The starting design was an antibody Fv set against a DUF2158 domain-containing protein from Bradyrhizobium, with loops from both the heavy and light chains meeting the target.

Target sequence: MELKAGDIVMLKSGGQPLTVADVKGDDVICLWMGAEGDLFRETLPLAVLEHLEELDDEDEDEDDEDEE

Starting design: VH: EVQLLESGGGLVQPGGSLRLSCAASGFTFSTRLMSWVRQAPGKGLEWVSSIDKDGDIIYYADSVKGRFTISRDNSKNTLYLQMNSLRAEDTAVYYCARNIYDGSTYEFGIDVWGQGTTVTVSS VL: QAVLTQPASLSASPGASASLTCTLRSGLNVGYFIIYWYQQKPGSPPQYLLRYKSDSKKQQGSGVPSRFSGSKDASANAGILLISGLQSEDEADYYCMIVDVHRYVFGGGTKLTVL

The predicted pose of the binder on its target:
């Protein structure tokens, strides 16, 4: 799996989606927003992440993702 | 046969220090995320700290941050927890724990626990 | 507010089923989380039972009997551990867990008595 800044990922253990800010080898800097609009940042191992775009591709099932 | 064997527990006074060790066998230690989880007498499970395969990424529970240091030596298949400035509320059985491997990738969840080592912080 | 809430105790008869709940606090959605379940007998370390996200994304721990299964009740915002065909050896403490980004969060545990 290759990740780049701007990709949307999820932990394989579940939880909310995270945004990739940077990738340093196997160290992935991820961002998410708190309830009051605070920006949180954490470095996560690449091995525990999965790309959310794969999930979106599975959901398409077809011919039909509406892009605006 | 996967085994995690903790050692280094004992009786210590408040403000003291202890170093816990966890000897791993039966799996490739150097590829796994490892954690410490503790259990106070008669209480539930509480996560303490986690460390990735290289030791580059480390997490601590708020209750131990600044006092405990997790480390590993992959050449010795050993996980460590240095505990400084110990308090009575640190009294617990400390378990070494290993992340789940799903056949190709790893996740944070825990699948193997050690037998535990007891730390008692008391005057 | 506890992140995960489990009832402190539950009793059930041999041969019956027990349904152990693990409720996530308001603000978390059980649908997004894998719920991990652990069994602990007195004097012993916890043992991994299973994890459950959905029927297509679940895993039984090694050697764990199929009478242990996971599910979710979305309306209750809860994970569920179902133990069918209860045996005396199932008497134990049961903990649920989630991983919230990098933090492991355990429920308080449920003591299951088989009587």
């Amino acid at each position: 799996m290759e990740l780049k800044a701007g990709d949307i990922v999820m932990l394989k253990s579940g939880g909310q989606p995270l945004t990739v800010a940077d990738v340093k080898g196997d160290d992935v800097i991820c961002l998410w927003m708190g309830a009051e609009g605070d920006l949180f940042r954490e470095t996560l191992p690449l091995a525990v992440l999965e790309h959310l775009e794969e999930l979106d591709d599975e959901d398409e099932d077809e011919d039909d993702e509406d892009e605006e | 046969e996967v085994q995690l064997l903790e050692s280094g527990g004992g009786l210590v006074q408040p403000g003291g220090s202890l170093r816990l060790s966890c000897a791993a066998s039966g799996f490739t230690f150097s590829t796994r995320l490892m954690s410490w989880v503790r259990q106070a007498p008669g209480k539930g499970l509480e996560w303490v700290s986690s460390i990735d395969k290289d030791g580059d990424i480390i997490y601590y529970a708020d209750s131990v941050k600044g006092r405990f240091t997790i480390s590993r030596d992959n050449s010795k298949n050993t996980l460590y927890l240095q505990m400084n400035s110990l308090r009575a509320e640190d009294t617990a059985v400390y378990y070494c724990a290993r992340n789940i491997y799903d056949g190709s990738t790893y996740e944070f969840g825990i699948d193997v626990w050690g037998q535990g080592t007891t730390v008692t912080v008391s005057s | 507010q506890a992140v995960l809430t489990q009832p402190a105790s539950l009793s059930a008869s041999p041969g019956a089923s027990a349904s152990l709940t693990c409720t996530l606090r308001s603000g978390l959605n059980v649908g997004y989380f894998i719920i991990y379940w652990y069994q602990q007998k007195p004097g012993s370390p916890p043992q991994y039972l299973l994890r459950y996200k959905s029927d297509s994304k679940k895993q039984q721990g090694s050697g764990v009997p199929s009478r242990f299964s996971g599910s979710k009740d979305a309306s209750a915002n809860a994970g569920i551990l179902l133990i069918s065909g209860l045996q005396s050896e199932d008497e134990a403490d049961y903990y649920c867990m989630i991983v919230d980004v990098h933090r492991y969060v355990f429920g308080g545990g449920t003591k299951l008595t088989v009587l």

Numbering runs sequentially along each chain, and binder residues are marked heavy or light. Light CDR1 lay along the target's K12 to Q16 loop, making backbone hydrogen bonds to S13 and G15. Heavy F108 and light V101 shared a hydrophobic patch formed by target L11, W32, L44 and V48. Heavy CDR2 followed the target strand from E42 to P45 and brought a lysine and several aspartates near target D26 and D27. All structures and outcomes here are computed predictions that have not been checked by experiment.

Each mutant was built on the best design so far, called the reference, and compared with it.

As a result of heavy E107S + light I34V, predicted affinity held about level. Heavy E107 had only grazed target K12, S13 and V48, and the serine still brushed S13. Light V34 kept the isoleucine's packing and backbone hydrogen bond with target S13, so little appeared to be gained or lost. The starting design remained the reference.

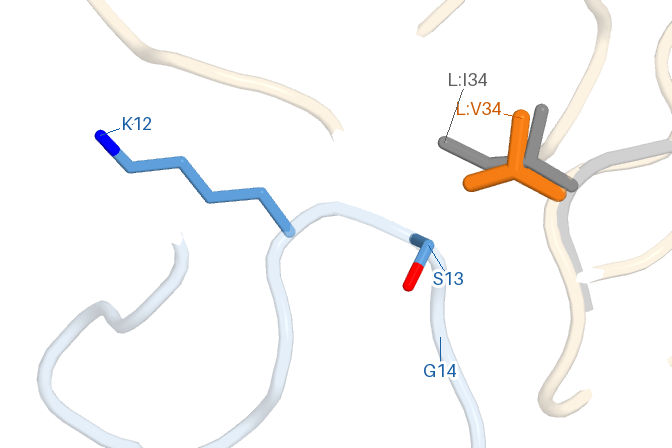
Light I34V beside target K12, S13 and G14, with the old side chain in gray, the new one in orange and target residues in blue. These views use one predicted model apiece and draw its polar contacts as dashes; the text goes by what most predictions agree on, which may be fewer bonds.

Once heavy T105Q + heavy Y106G was introduced, the Fv became a weaker binder in the model. Heavy T105 had hydrogen-bonded to target K12, and heavy Y106 had rested on target A47. The mutant could not be placed reliably. Glycine removes the ring and makes a loop more flexible, while glutamine reaches farther than threonine, so either could have disturbed the fit.

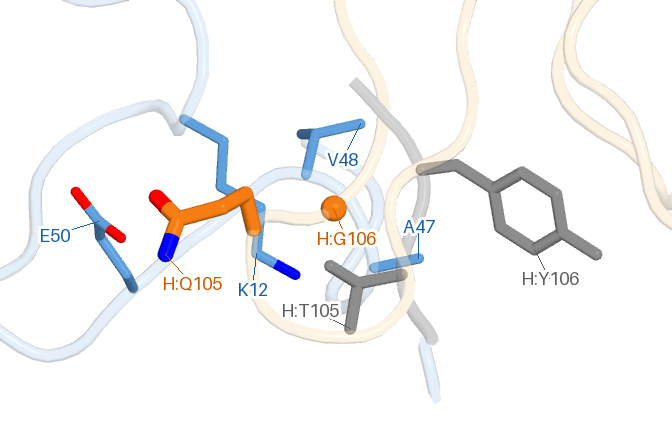
Heavy T105Q + heavy Y106G laid onto the reference pose, with target K12, A47, V48 and E50.

Predicted affinity following heavy Y106V + light Y32H decreased relative to the reference. The heavy tyrosine had covered target A47, while the light one lay against target G15 and shared a backbone hydrogen bond with it. No dependable pose emerged, though smaller side chains might cover these spots less well.

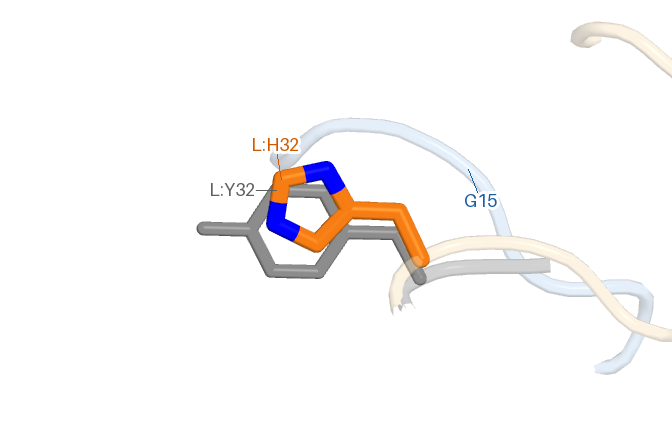
Light Y32H laid onto the reference pose beside target G15.

The modeled complex suggested that heavy Y59H + heavy Y106M loosened binding. Heavy Y59 had leaned on target E42 and hydrogen-bonded to the backbone of T43, a bond the shorter histidine might not reach. Methionine offered target A47 a flexible chain in place of a flat ring. The new contacts were uncertain, and neither replacement could be singled out.

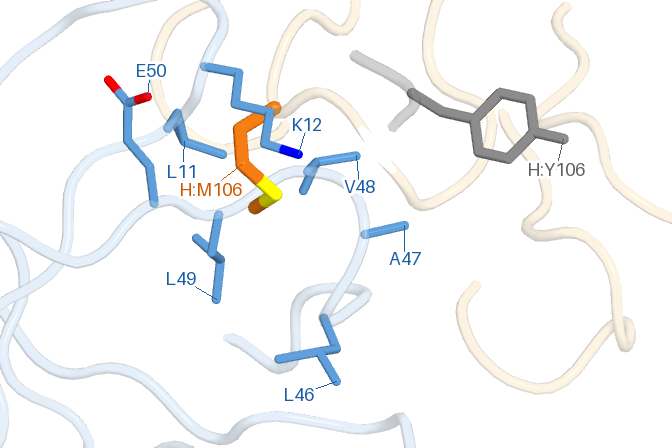
Heavy Y106M overlaid on the reference pose, near target K12, A47 and V48.

Heavy Y106V + light V99Y left the Fv a much weaker predicted binder, with no trustworthy pose. Besides removing the ring from target A47 again, this mutant put a bulky aromatic where light V99 had fitted against target S13. The drop exceeded that of the earlier mutant carrying heavy Y106V, which hinted at limited room beside S13.

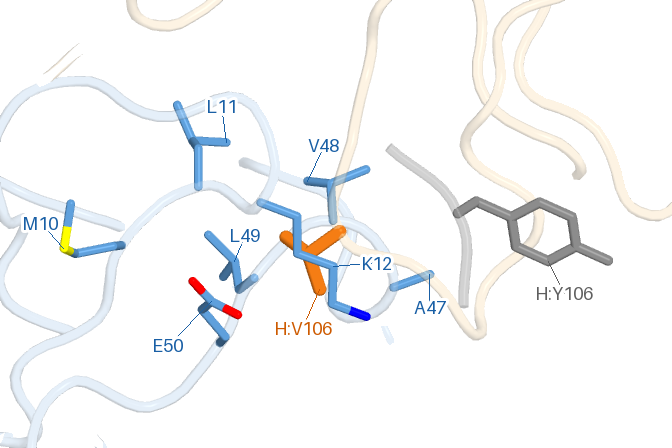
Heavy Y106V overlaid on the reference pose, near target L11, K12, A47 and V48.

As a result of heavy E107S + light F33Y + light H102L, computed affinity fell sharply. Light F33 had sat against target G15 and light H102 against target E42, but the mutant's placement was unresolved. Since heavy E107S had appeared in a neutral mutant, the light replacements were the likelier cause. Leucine would give the acidic E42 a nonpolar neighbor, and tyrosine would add a hydroxyl needing room.

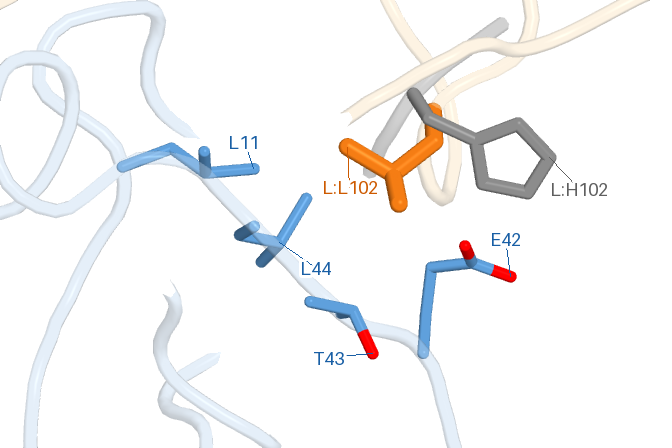
Light H102L set onto the reference pose, with target L11, E42, T43 and L44.

Once light G31R + light I34V was introduced, the Fv became a much tighter predicted binder, and both replacements were carried forward. Light G31 had made no steady contact, whereas the arginine brushed D61 and E65 in the target's acidic tail. Light V34 preserved the contacts with target S13, and heavy T105 lost its hydrogen bond to target K12. Attraction between arginine and the tail was plausible, but such faint contacts did not fully explain the gain, and the arginine was never added alone.

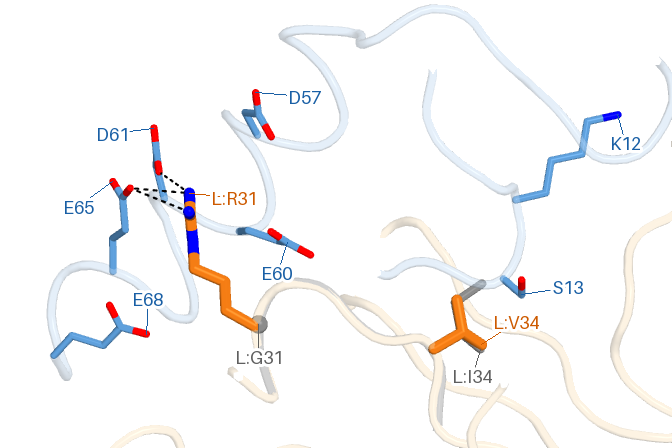
Light G31R + light I34V, with the old binder laid onto the new pose, and target K12, S13, D61 and E65.

Against this new reference, expected affinity following heavy E107P + light K53V dropped steeply. Both original residues had been marginal at the interface, heavy E107 skimming target K12, S13 and V48, and light K53 skimming target M10 and G14. Those contacts explained little, and the mutant's pose was unclear. Proline may have bent the loop next to heavy F108, or losing a lysine may have reduced attraction to this acidic target.

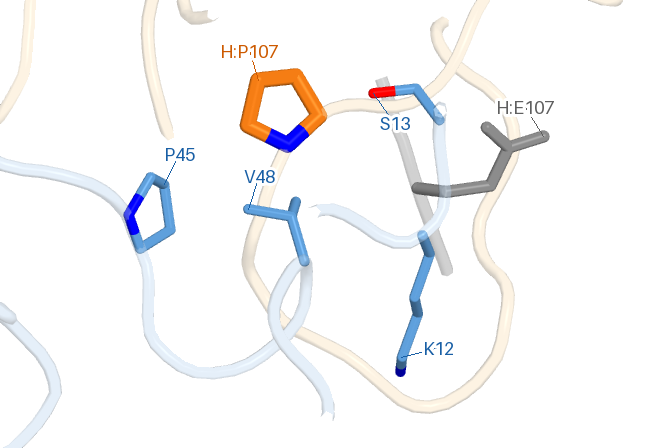
Heavy E107P set onto the reference pose, with target K12, S13, P45 and V48.

The model suggested that heavy D56S + light S54T + light V101I tightened binding greatly, and this mutant became the reference. Heavy D56 had held a negative charge close to target D27, and serine exchanged that likely repulsion for a hydrogen bond. Light V101 had touched target L11, W32 and L44, while the larger isoleucine settled against W32, E42 and L44. Light position 54 had no stable contact before or after. Charge relief and better packing were both reasonable explanations, but their shares could not be separated.

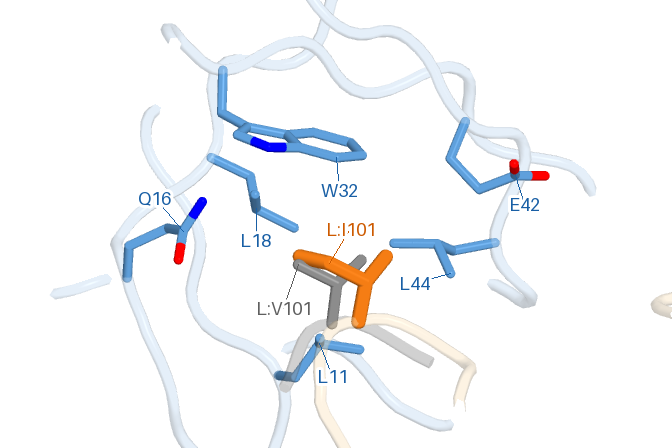
Light V101I among target L11, W32, E42 and L44.

Heavy F108V + light F33L left the design a far weaker binder by prediction. Heavy F108 had spread across target L11, L44, P45 and V48, a hydrophobic surface that valine is probably too short to span. Leucine also removed the light-chain ring lying on target G15. With no reliable structure for the mutant, lost packing remained an inference.

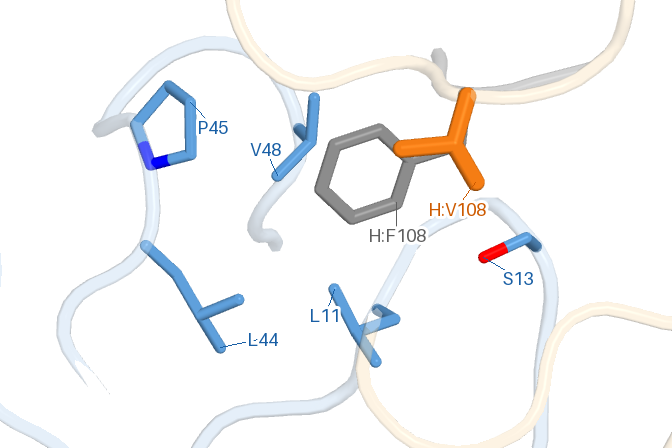
Heavy F108V laid onto the reference pose, facing target L11, L44, P45 and V48.

As a result of heavy I57H + light F33S + light H102N, modeled affinity decreased greatly. Heavy I57 had nestled against target D27, T43, L44 and P45, light F33 against G15, and light H102 against E42. Where the new side chains sat was uncertain. Turning hydrophobic residues polar on both chains would probably sacrifice packing, and asparagine offers less surface than histidine.

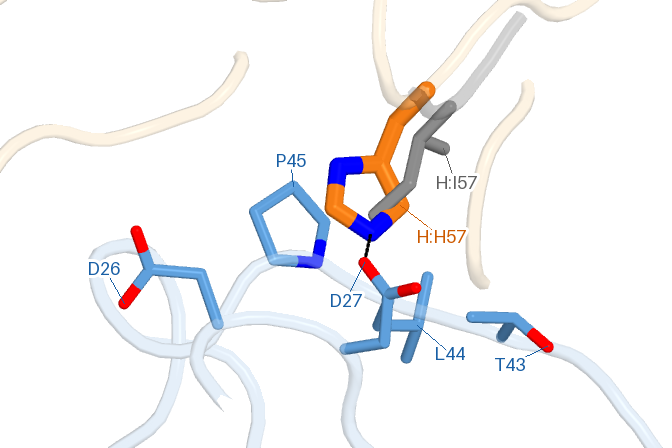
Heavy I57H with target D26, D27, T43, L44 and P45.

Once heavy Y59E + light R31S was introduced, the Fv was predicted to bind far more weakly and could not be positioned with confidence. Glutamate removed the tyrosine that bonded to the backbone of target T43, and would bring a negative charge near target E42. Light R31 had no persistent contact in this reference, although its charge may have helped at a distance. Both replacements made the binder more negative toward an already acidic partner.

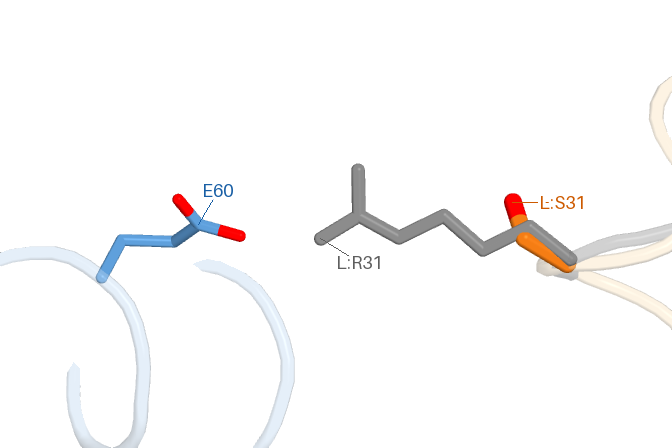
Light R31S overlaid on the reference pose, with target E60.

Computed affinity following light Y32W + light V34W decreased from that of the reference. Light W32 kept the backbone bond to target G15, but its packing moved from G15 and L55 to M10, Q16 and P17. Light W34 gave up the contacts with target S13 and bonded to the backbone of K12.

The pose shifted as well. Heavy F108 gained contact with target K12 and S13, light K53 formed a salt bridge with target E50, and heavy D52 escaped the like charge of target D27. However, heavy K53 lost its salt bridge to target D26, and heavy S56 its bond to D27. The large rings seemed to have pushed the Fv into a less favorable position.

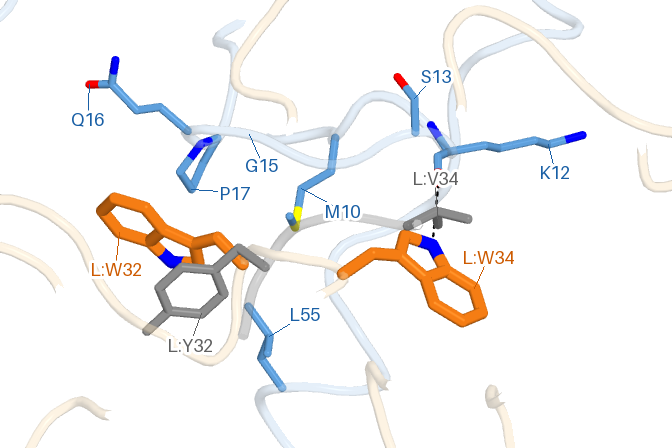
Light Y32W + light V34W with target M10, K12, S13, G15, Q16 and P17.

The modeled complex indicated that heavy D102W + light T54S tightened binding, and the pair was kept in a new reference, returning light position 54 to its starting serine. Neither position touched the target consistently before or after, so contacts did not explain the gain. Removing a negative charge or altering the shape of heavy CDR3 might have contributed.

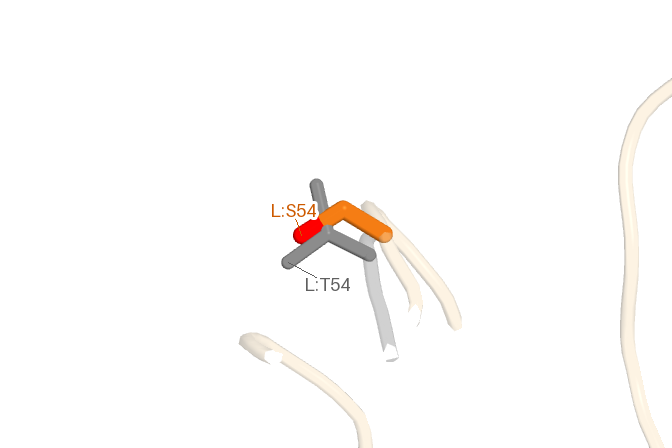
Light T54S, with no target residue close enough to be drawn.

Light Y32L + light H102N left the Fv a much weaker binder in the prediction. Leucine retained the packing and backbone bond with target G15, and asparagine still met target E42, but light I101 lost contact with target L44. That was a modest visible change for so large a drop. The smaller side chains may have supported the surrounding interface less well.

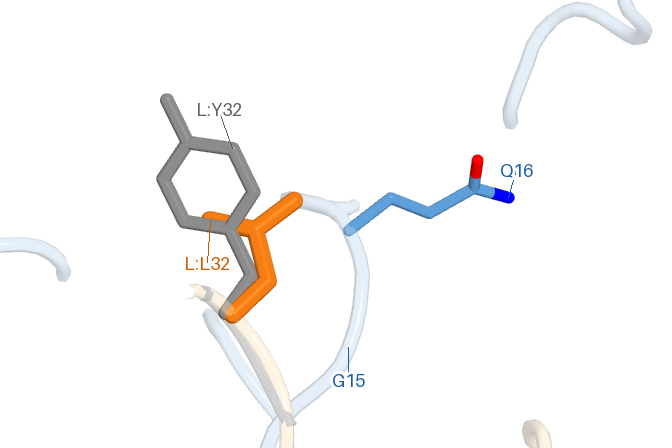
Light Y32L beside target G15 and Q16.

The best design overall was therefore the one carrying heavy D56S + heavy D102W + light G31R + light I34V + light V101I. It was predicted to bind far better than the start, and its confidently modeled interface also included a salt bridge from light K57 to target E50.

Final design: VH: EVQLLESGGGLVQPGGSLRLSCAASGFTFSTRLMSWVRQAPGKGLEWVSSIDKDGSIIYYADSVKGRFTISRDNSKNTLYLQMNSLRAEDTAVYYCARNIYWGSTYEFGIDVWGQGTTVTVSS VL: QAVLTQPASLSASPGASASLTCTLRSGLNVRYFVIYWYQQKPGSPPQYLLRYKSDSKKQQGSGVPSRFSGSKDASANAGILLISGLQSEDEADYYCMIVDIHRYVFGGGTKLTVL

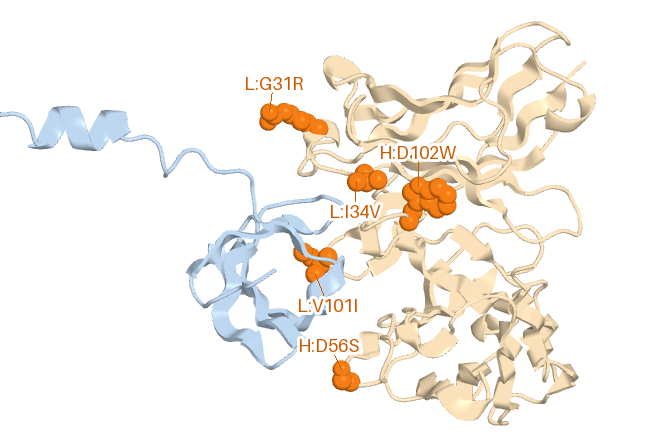
The whole final complex, with the target in pale blue, the binder in pale orange and side chains that differ from the start as orange spheres.

Taken together, the predictions favored hydrophobic cover for the target surface around L11, W32, L44, P45 and V48, supplied by an aromatic at heavy 108 and isoleucines at heavy 57 and light 101. Around that core, they favored keeping heavy Y59 and light H102 by target E42, and heavy Y106 by A47. The target's S13 to G15 loop was best served by backbone hydrogen bonds, the rings of light Y32 and F33, and compact aliphatic residues at light 34 and 99.

On charge, the favored designs kept heavy K53 opposite target D26, offered D27 a neutral hydrogen-bonding partner at heavy 56, and carried arginine at light 31, with the best also trading the aspartate at heavy 102 for tryptophan. Because replacements always came in groups, these single-position preferences were inferences. The changes the predictions argued against were adding negative charge near the target's acids, trimming the aromatic contacts, making the hydrophobic core polar, and crowding target S13 with large rings.